# Side-chain swaps in a minibinder against a bacterial cupin

The site on this bacterial cupin type-2 domain-containing protein posed a mixed chemical problem. Aliphatic side chains lay among histidines, charged residues and stretches of loop backbone, so a binder had to cover nonpolar surface without stranding the polar groups beside it. An 80-residue helical minibinder was varied in steps, each made from and compared with the running best. All structures and outcomes below came from computational prediction, and none was tested experimentally.

Target sequence: MSSKEHPSVIRPADHAEWRPDKMGKSTLYESPRLLVGLNAFEPGQAHALHAHADLDKVYQVVDGSGTFLLAGRELPMQAGDLLVAPAGVPHGVRNTGAGRLLVLAILAPAP

Starting binder: NLDEAADRVLDAIASEYIEVLKSKVEGEETKQSLAKIFAENVELNKKELREMVKKGEFDELRKWLSDLVDEVIEGNLGGF

Predicted structure:
């Protein structure tokens, strides 16, 4: 049984998994239609440029600041900022700041 | 000049890892798509990677490129 849907209020910071050696990754919710997760970045950590052929992804900065990576471009981001990466569009994240960066990731459908 | 020489070395080493990437996936379209994404990652980080070459930090460079192979493949499989 993959998951049972019981609506609840989630505080993303309570679920962040910080790792010393690479970006932390945790799942808040998953069904065939939707994945909600967190990417947690210590200073200098990154999620390299990558693409998903058959799903759209939404990133939203929960806390901190850093840089969205696109093919040939870098865009600054801060808490509250949102980026939509449609299917096939390469995207990534780099924590270019001095503090921790916490990013909400939503994938539709789930991979 | 020194930057140009370093970039040629970087490109040669990165090409080794593009072939590693291609060996780990199936389908010519997928190979070309992921190789392009790999190359774009190298370009986005060119300044830092060039400095590794100039300083002779080749073990660090190869680890960076090897990790990139894994990350590009993971993203293609739906990793977030």
């Amino acid at each position: 049984m993959s998951s049972k849907e019981h609506p609840s209020v989630i505080r993303p910071a309570d679920h962040a998994e910080w790792r010393p050696d690479k970006m932390g990754k945790s799942t808040l919710y998953e069904s065939p239609r939707l994945l909600v997760g967190l990417n947690a970045f210590e200073p200098g950590q990154a999620h390299a440029l990558h693409a998903h052929a058959d799903l759209d992804k939404v990133y939203q900065v929960v806390d901190g600041s850093g840089t969205f990576l696109l093919a040939g471009r870098e865009l600054p981001m801060q808490a509250g900022d949102l980026l939509v990466a449609p299917a096939g569009v390469p995207h990534g994240v780099r924590n270019t700041g001095a503090g921790r960066l916490l990013v909400l990731a939503i994938l539709a459908p789930a991979p | 000049n020194l930057d140009e020489a370093a970039d040629r070395v970087l490109d040669a080493i990165a090409s080794e890892y593009i072939e590693v990437l291609k060996s780990k996936v199936e389908g010519e379209e997928t190979k070309q798509s992921l190789a392009k994404i790999f190359a774009e990652n190298v370009e986005l980080n060119k300044k830092e990677l060039r400095e590794m070459v100039k300083k002779g930090e080749f073990d660090e460079l190869r680890k960076w490129l090897s990790d990139l192979v894994d990350e590009v493949i993971e993203g293609n499989l739906g990793g977030f």

Swaps always refer to the binder, and target residues are marked as such.

## The binder's helices and tail at the target's loops and strands

Step 1 made the swaps N41F/L68Y/E71M/L77F. N41, in helix 2, had hydrogen-bonded to the backbone of target L49, and E71, in helix 3, to that of target A48. L68 and L77 had only grazed target A48 and P111, respectively. Predicted affinity fell sharply, and the variant could not be placed reliably. Neither phenylalanine nor methionine could have reproduced those side-chain hydrogen bonds, although the added bulk may also have mattered.

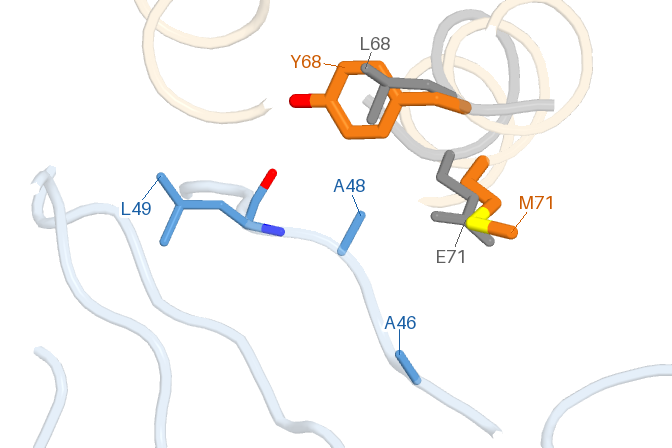
E71M and L68Y near target A46, A48 and L49, with the variant overlaid on the earlier pose (old side chains gray, new ones orange, target residues blue). Only one of the repeated predictions is pictured each time, with dashes for its possible hydrogen bonds; the text follows the consensus of the predictions, so the two can differ.

Step 2 tested L44I/E71R/F80W. L44 had rested on target L49, and E71 had bonded to target A48. The terminal F80 had lain against target K25, S26, L35, G37 and L107, with its backbone hydrogen-bonded to K25. The combination was predicted to be deleterious and gave no dependable pose. Charge reversal at 71, a larger ring at 80 and altered branching at 44 were all plausible causes.

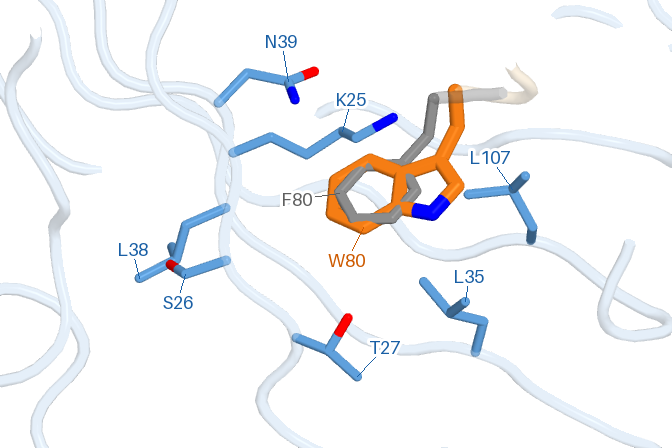
F80W among target K25, S26, T27, L35, L38, N39 and L107.

In step 3, E71D/F80L shortened the acid beside target A48 and replaced the ring on the target's strands with an aliphatic group. The pair was predicted to be neutral and was not kept. D71 made no persistent contact, while L80 retained the backbone bond to target K25 and packed against it and target L35 and G37. The backbone of binder G79 gained a hydrogen bond to target K57, which may have offset the lost contacts.

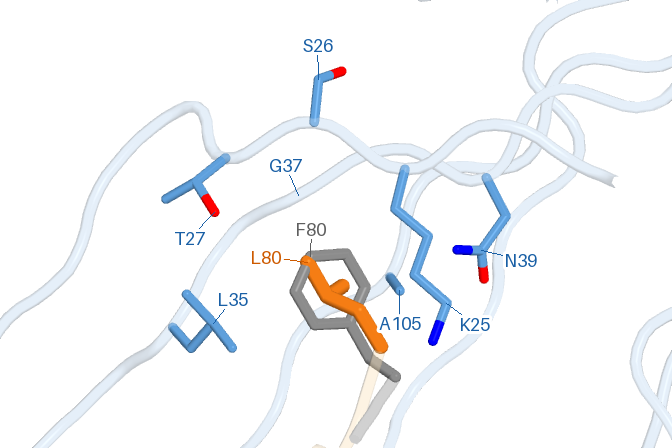
F80L with target K25, S26, T27, L35, G37, N39 and A105.

Step 4, I37L/E71K, changed the isoleucine that lay on target P90 and the glutamate bonded to target A48. The variant came out far behind in the prediction, with no well-defined binding mode. Charge reversal was chemically the more drastic change and hence the likelier cause, but the swaps were not separated.

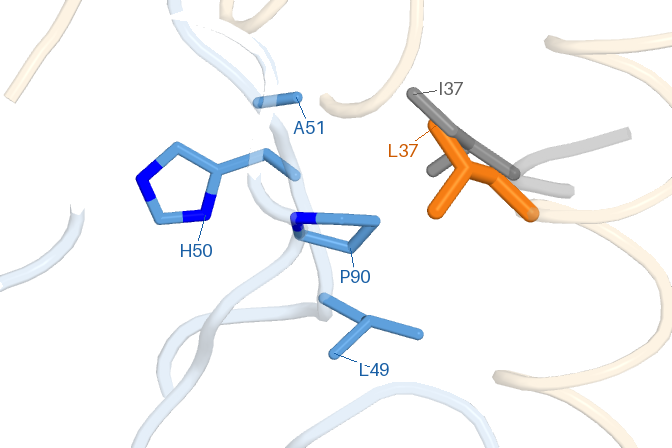
I37L beside target L49, H50, A51 and P90.

L44D/F80M, in step 5, altered the leucine on target L49 and the phenylalanine near target L35 and L107. Predicted affinity dropped steeply, and the binder's position became uncertain. A carboxylate against a leucine would shed water without gaining a partner, which may have cost more than the flexible methionine did.

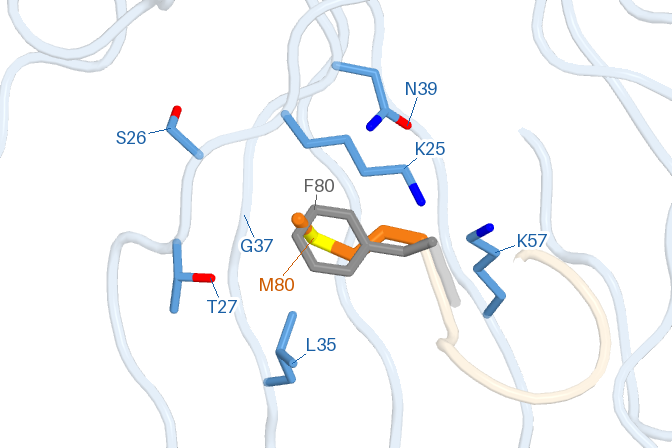
F80M with target K25, S26, T27, L35, G37, N39 and K57.

## The helix 2 face and neighboring contacts

Step 6 introduced S15D/Q32K/S33A/E40L. The first three positions had made no lasting contact, and E40 had brushed target L49, A71 and P90. Predicted affinity was essentially unchanged, so the starting design remained the running best. L40 packed against target A71, binder I37 reached target A51, and binder L44 reached target L69. This extra nonpolar contact brought no net gain in this setting.

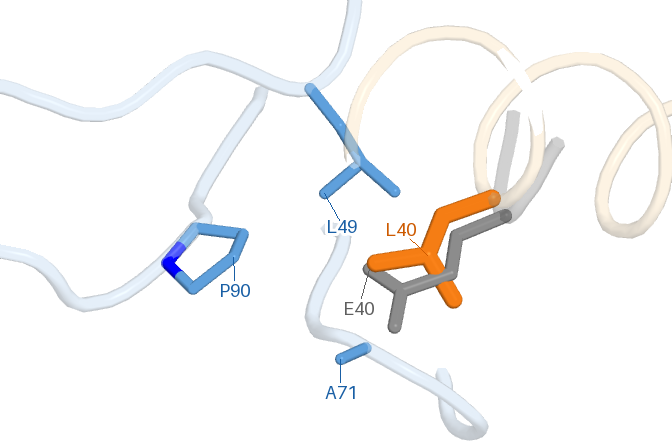
E40L next to target L49, A71 and P90.

Step 7 combined N45E/E71L/F80L. N45 had hydrogen-bonded to target R94, E71 to target A48, and F80 had covered the strand patch. The variant underperformed in silico and lacked a reliable pose. Because F80L had been tolerated in step 3, suspicion fell more on the loss of a polar group at 71 or the longer side chain at 45.

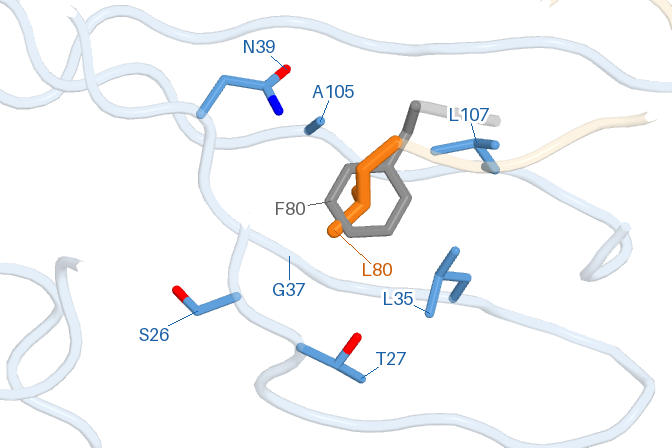
F80L with target S26, T27, L35, G37, N39, A105 and L107.

In step 8, N41D/N45Y replaced the asparagines bonded to the target's L49 backbone and to target R94. Predicted affinity fell, and no trustworthy complex emerged. Aspartate lacks the amide's hydrogen-bond donor and tyrosine needs much more room, but which mattered was unresolved.

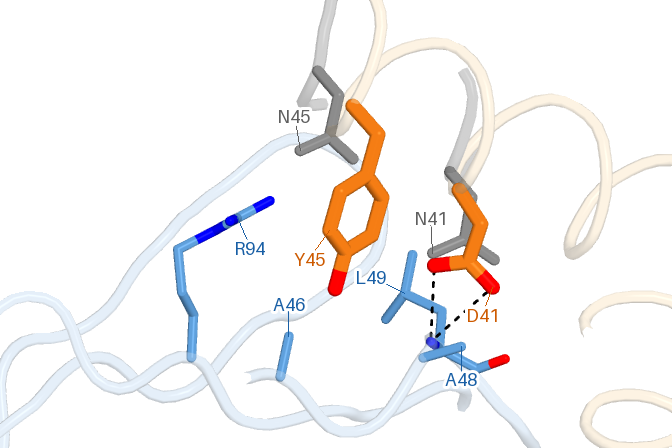
N45Y and N41D near target A46, A48, L49 and R94.

Step 9, I37V/N41Q/E71V, changed the residues touching target P90, L49 and A48, respectively. It was predicted to be strongly deleterious, leaving the binder without a settled position. Valine could not hydrogen-bond through its side chain at 71, and glutamine's extra methylene may have displaced the amide at 41.

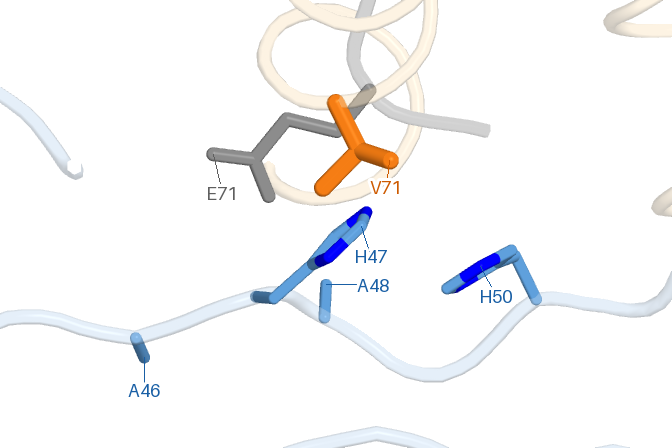
E71V beside target A46, H47, A48 and H50.

Step 10 applied I37E/L44G/F80V to the hydrophobic residues on target P90, target L49 and the strand patch. The design came out behind in the prediction, and its placement was doubtful. Each swap reduced nonpolar surface, and glycine may also have loosened helix 2.

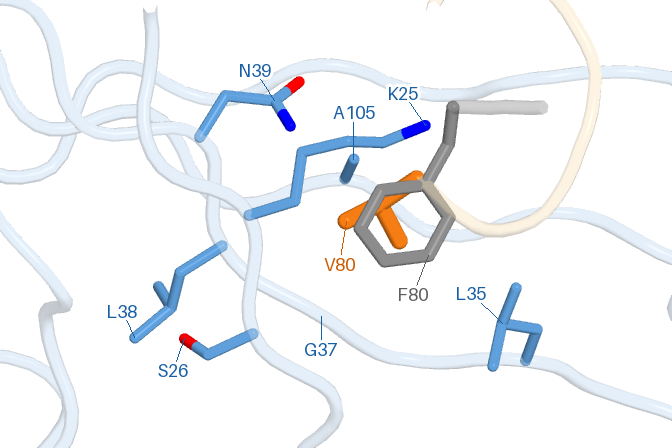
F80V with target K25, S26, L35, G37, L38, N39 and A105.

## The end of helix 3 and the target's histidine loop

L44V/G79Q/F80D made up step 11. L44 had covered target L49, G79 had lightly touched target K25, H50 and H52, and F80 had occupied the strand patch. The variant underperformed badly in silico, with no credible pose. Aspartate seemed a poor match for target L35 and L107, though a shorter residue at 44 or a side chain at 79 could also have contributed.

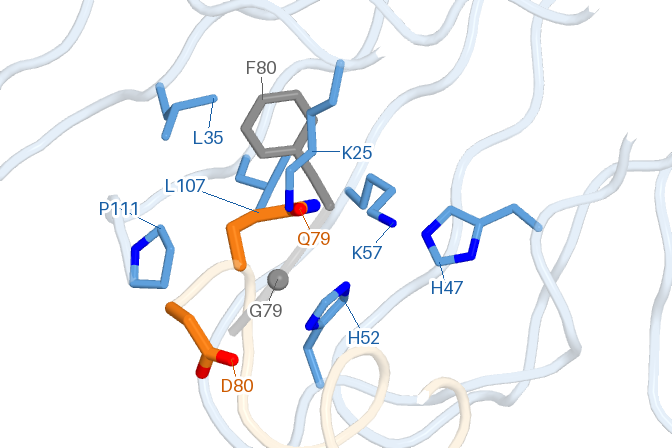
F80D and G79Q, overlaid on the earlier pose, with target K25, L35, H47, H52, K57, L107 and P111.

Step 12 tried N41F/G75N/G79W. N41 had bonded to target L49, the G75 backbone had bonded to target H52, and G79 had sat lightly against target K25, H50 and H52. Predicted affinity fell a long way, and the docking was unreliable. The glycines may have allowed a close approach to the histidines, but N41F, shared with step 1, offered another explanation.

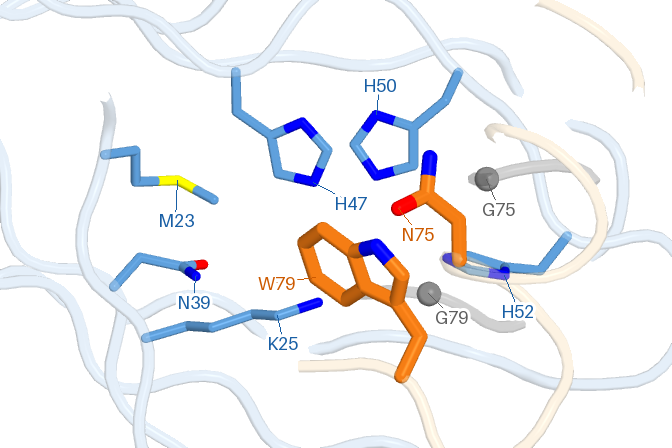
G79W and G75N among target M23, K25, N39, H47, H50 and H52.

Step 13 brought in N45D/E71D/N76S. N45 had hydrogen-bonded to target R94 and E71 to target A48, while N76 had skimmed target A51. Predicted affinity rose sharply, and the variant became the running best. D45 formed a salt bridge with target R94 despite the like charge of target E74 nearby. S76 hydrogen-bonded to the backbone of target A51, whereas D71 only grazed target A48. Binder I37 also gained contact with target H50 and A51, and the binder's G79 backbone bonded to target H52. The charge pair and a closer seating on the loop probably contributed, though no swap was isolated.

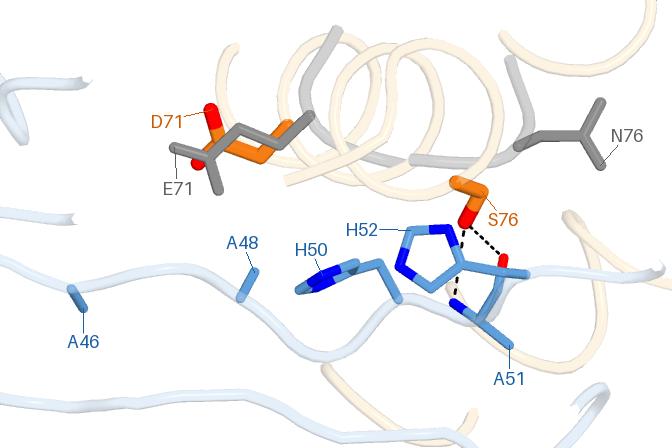
E71D and N76S with target A46, A48, H50, A51 and H52.

Step 14 tested I37K/E40D/G79Q/F80H on this new background. I37 had lain along target L49, H50 and A51, E40 had touched target A71, and G79 had bonded to target H52. F80 had packed against target K25, L35, G37, A105 and L107. The set was predicted to be highly deleterious and yielded no secure pose. Polar replacements at both 37 and 80 probably weakened the hydrophobic packing, and the glycine at 79 was lost as well.

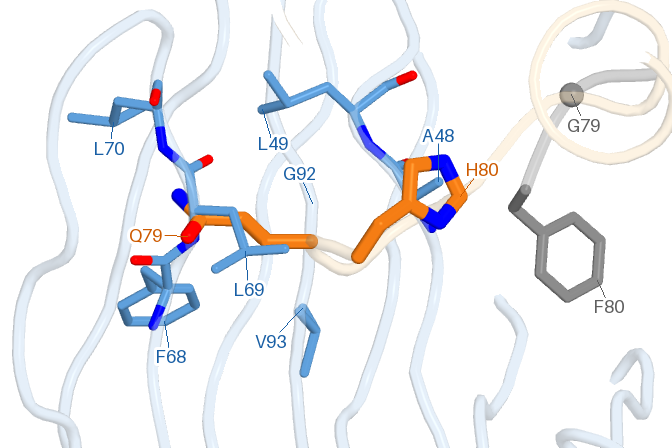
F80H and G79Q, overlaid on the earlier pose, with target A48, L49, F68, L69, L70, G92 and V93.

## Both helices around target L49

In step 15, D3N/K36V/A39D/E40L changed three residues with no stable target contact and the glutamate on target A71. The variant outperformed the running best in silico and replaced it. L40 packed against target A71 and P90, while the other swapped residues stayed off the interface. Binder N41 gained contact with target A48, and D71 now packed against target H47 and hydrogen-bonded to it. Leucine plausibly suited this nonpolar edge, but E40L had been part of the neutral step 6, so any benefit apparently depended on the background or the accompanying swaps.

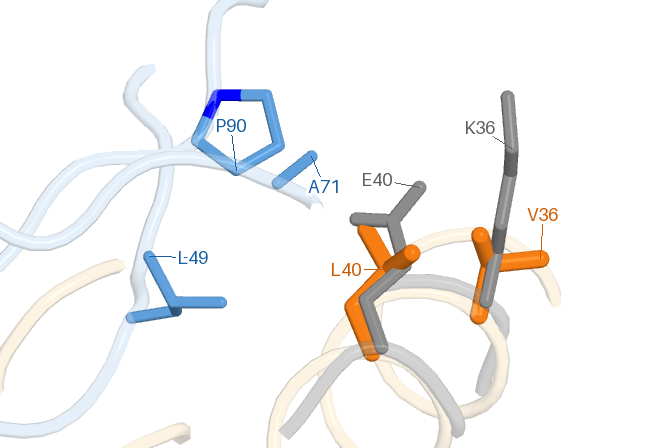
E40L and K36V near target L49, A71 and P90.

Step 16 was L44V/G75K/S76Y/F80W. L44 had packed against target L49, L69, G72 and R73, and G75 had lain just within reach of target H47, H50 and H52. S76 had bonded to target A51, and F80 had covered the strands. The design finished far behind in the prediction and could not be positioned with confidence. Larger residues at 75, 76 and 80 may have crowded the site while valine underfilled it at 44.

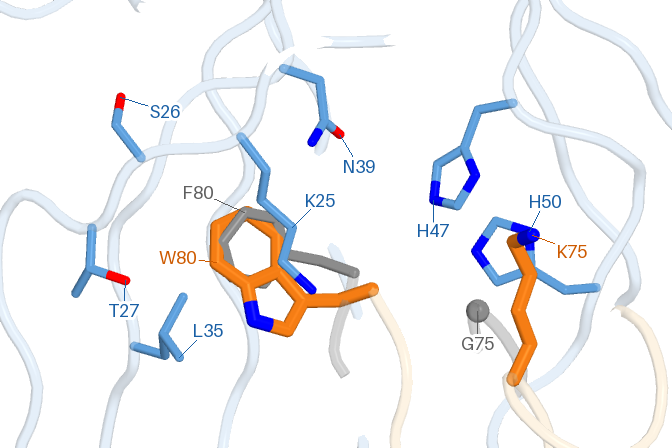
F80W and G75K with target K25, S26, T27, L35, N39, H47 and H50.

Step 17 made R8K/S33E/D45N/S76N. R8 and S33 had been away from the target, D45 had paired with target R94, and S76 had bonded to target A51. Predicted affinity fell markedly. N45 kept a hydrogen bond to target R94 in place of the salt bridge, and N76 only brushed target A51 and H52. Binder D71 lost its hold on target H47, and G79 its bond to target H52. New packing of binder I37 on target P90 and L44 on target E74 did not compensate. This partial reversal of step 13 suggested that D45, S76 or both supported the fit along the loop.

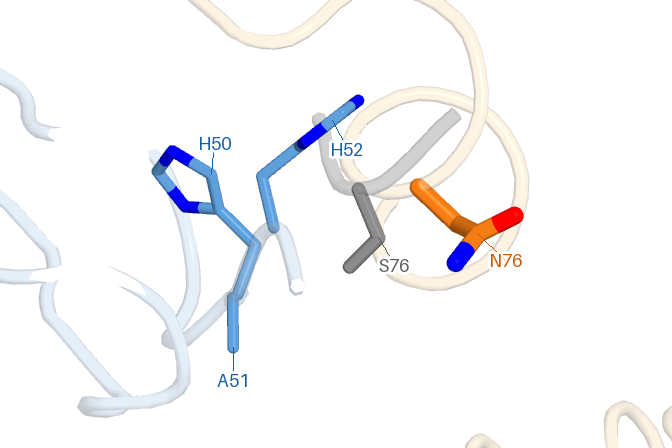
S76N beside target H50, A51 and H52.

Step 18 introduced N41D/D45N/D71S. N41 had packed against target A48 and L49 and bonded to the latter's backbone, and D45 had paired with target R94. D71 had bonded to target H47 and the target's A48 backbone. The variant underperformed by a wide margin in silico. D41 preserved the asparagine's contacts, but N45 again offered only a hydrogen bond, and S71 scarcely reached target H47 and A48. A salt bridge from binder E74 to target K25 and some added packing by L44 and F80 were not enough. Losing the acids at 45 and 71 was the likeliest explanation, although a cost from the new charge at 41 could not be excluded.

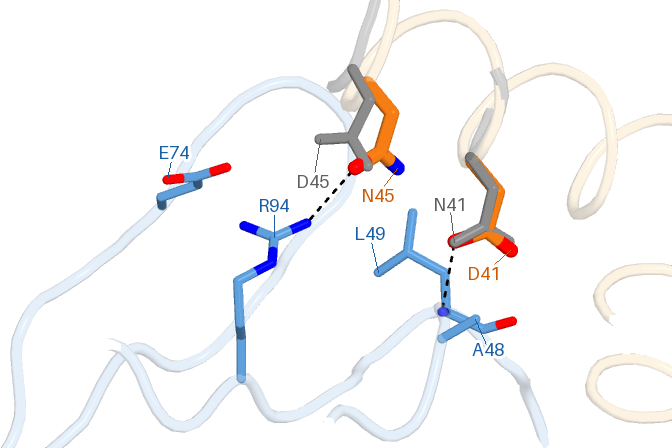
N41D and D45N with target A48, L49, E74 and R94.

Step 19 paired I37L/V72I. I37 had packed against target L49 and A51, and V72 had lightly touched target L49 and H50. The pair was predicted to be beneficial and was carried forward. L37 lay against target H50, A51 and P90, while I72 remained marginal. Leucine's different branching may have fitted the loop better, though V72I could also have helped. The result suggested in hindsight that E71K had been the main liability in step 4, albeit on a different background.

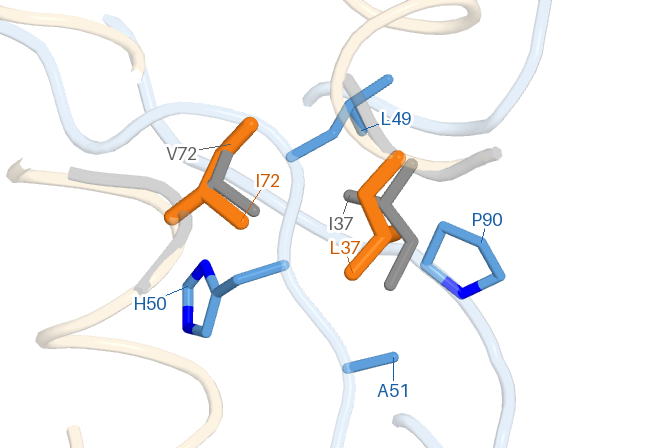
I37L and V72I near target L49, H50, A51 and P90.

## What the site favored

The best design overall was that of step 19, carrying the swaps from steps 13, 15 and 19. It came out far ahead of the starting binder in the prediction, with a confidently modelled interface.

Final binder: NLNEAADRVLDAIASEYIEVLKSKVEGEETKQSLAVLFDLNVELDKKELREMVKKGEFDELRKWLSDLVDDIIEGSLGGF

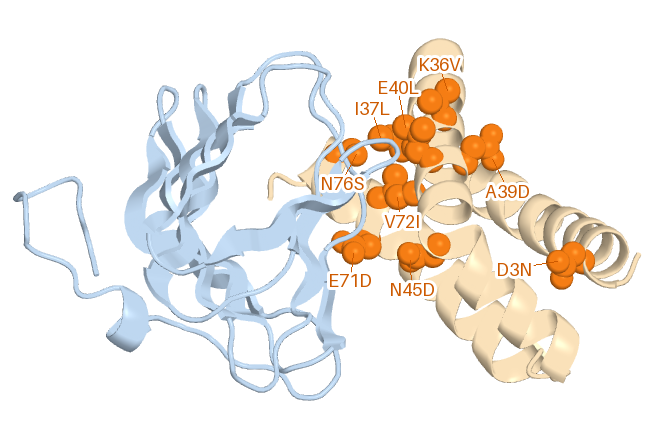
The final complex, with the target pale blue, the binder pale orange and the side chains that differ from the start shown as orange spheres.

The predictions favored leucines at binder positions 37, 40 and 44, covering the nonpolar surface around target L49, A51, L69, A71 and P90. At the tail, they favored F80 against target K25, L35, G37 and L107, with leucine tolerated in one combination.

Short polar side chains were preferred between these patches: N41 for the target's L49 backbone, D45 for target R94, D71 for target H47 and A48, and S76 for the target's A51 backbone. Glycines at 75 and 79 left the binder's backbone able to bond to target H52.

Since swaps always came in groups, the cautions rested on patterns. The predictions disfavored designs with a non-acidic residue at 71, a bulky one at 41, 75, 76 or 79, a charged one at 37, 44 or 80, or a return to asparagine at 45. Overall, they favored moderate hydrophobic bulk on the nonpolar patches and compact hydrogen-bonding groups along the histidine loop.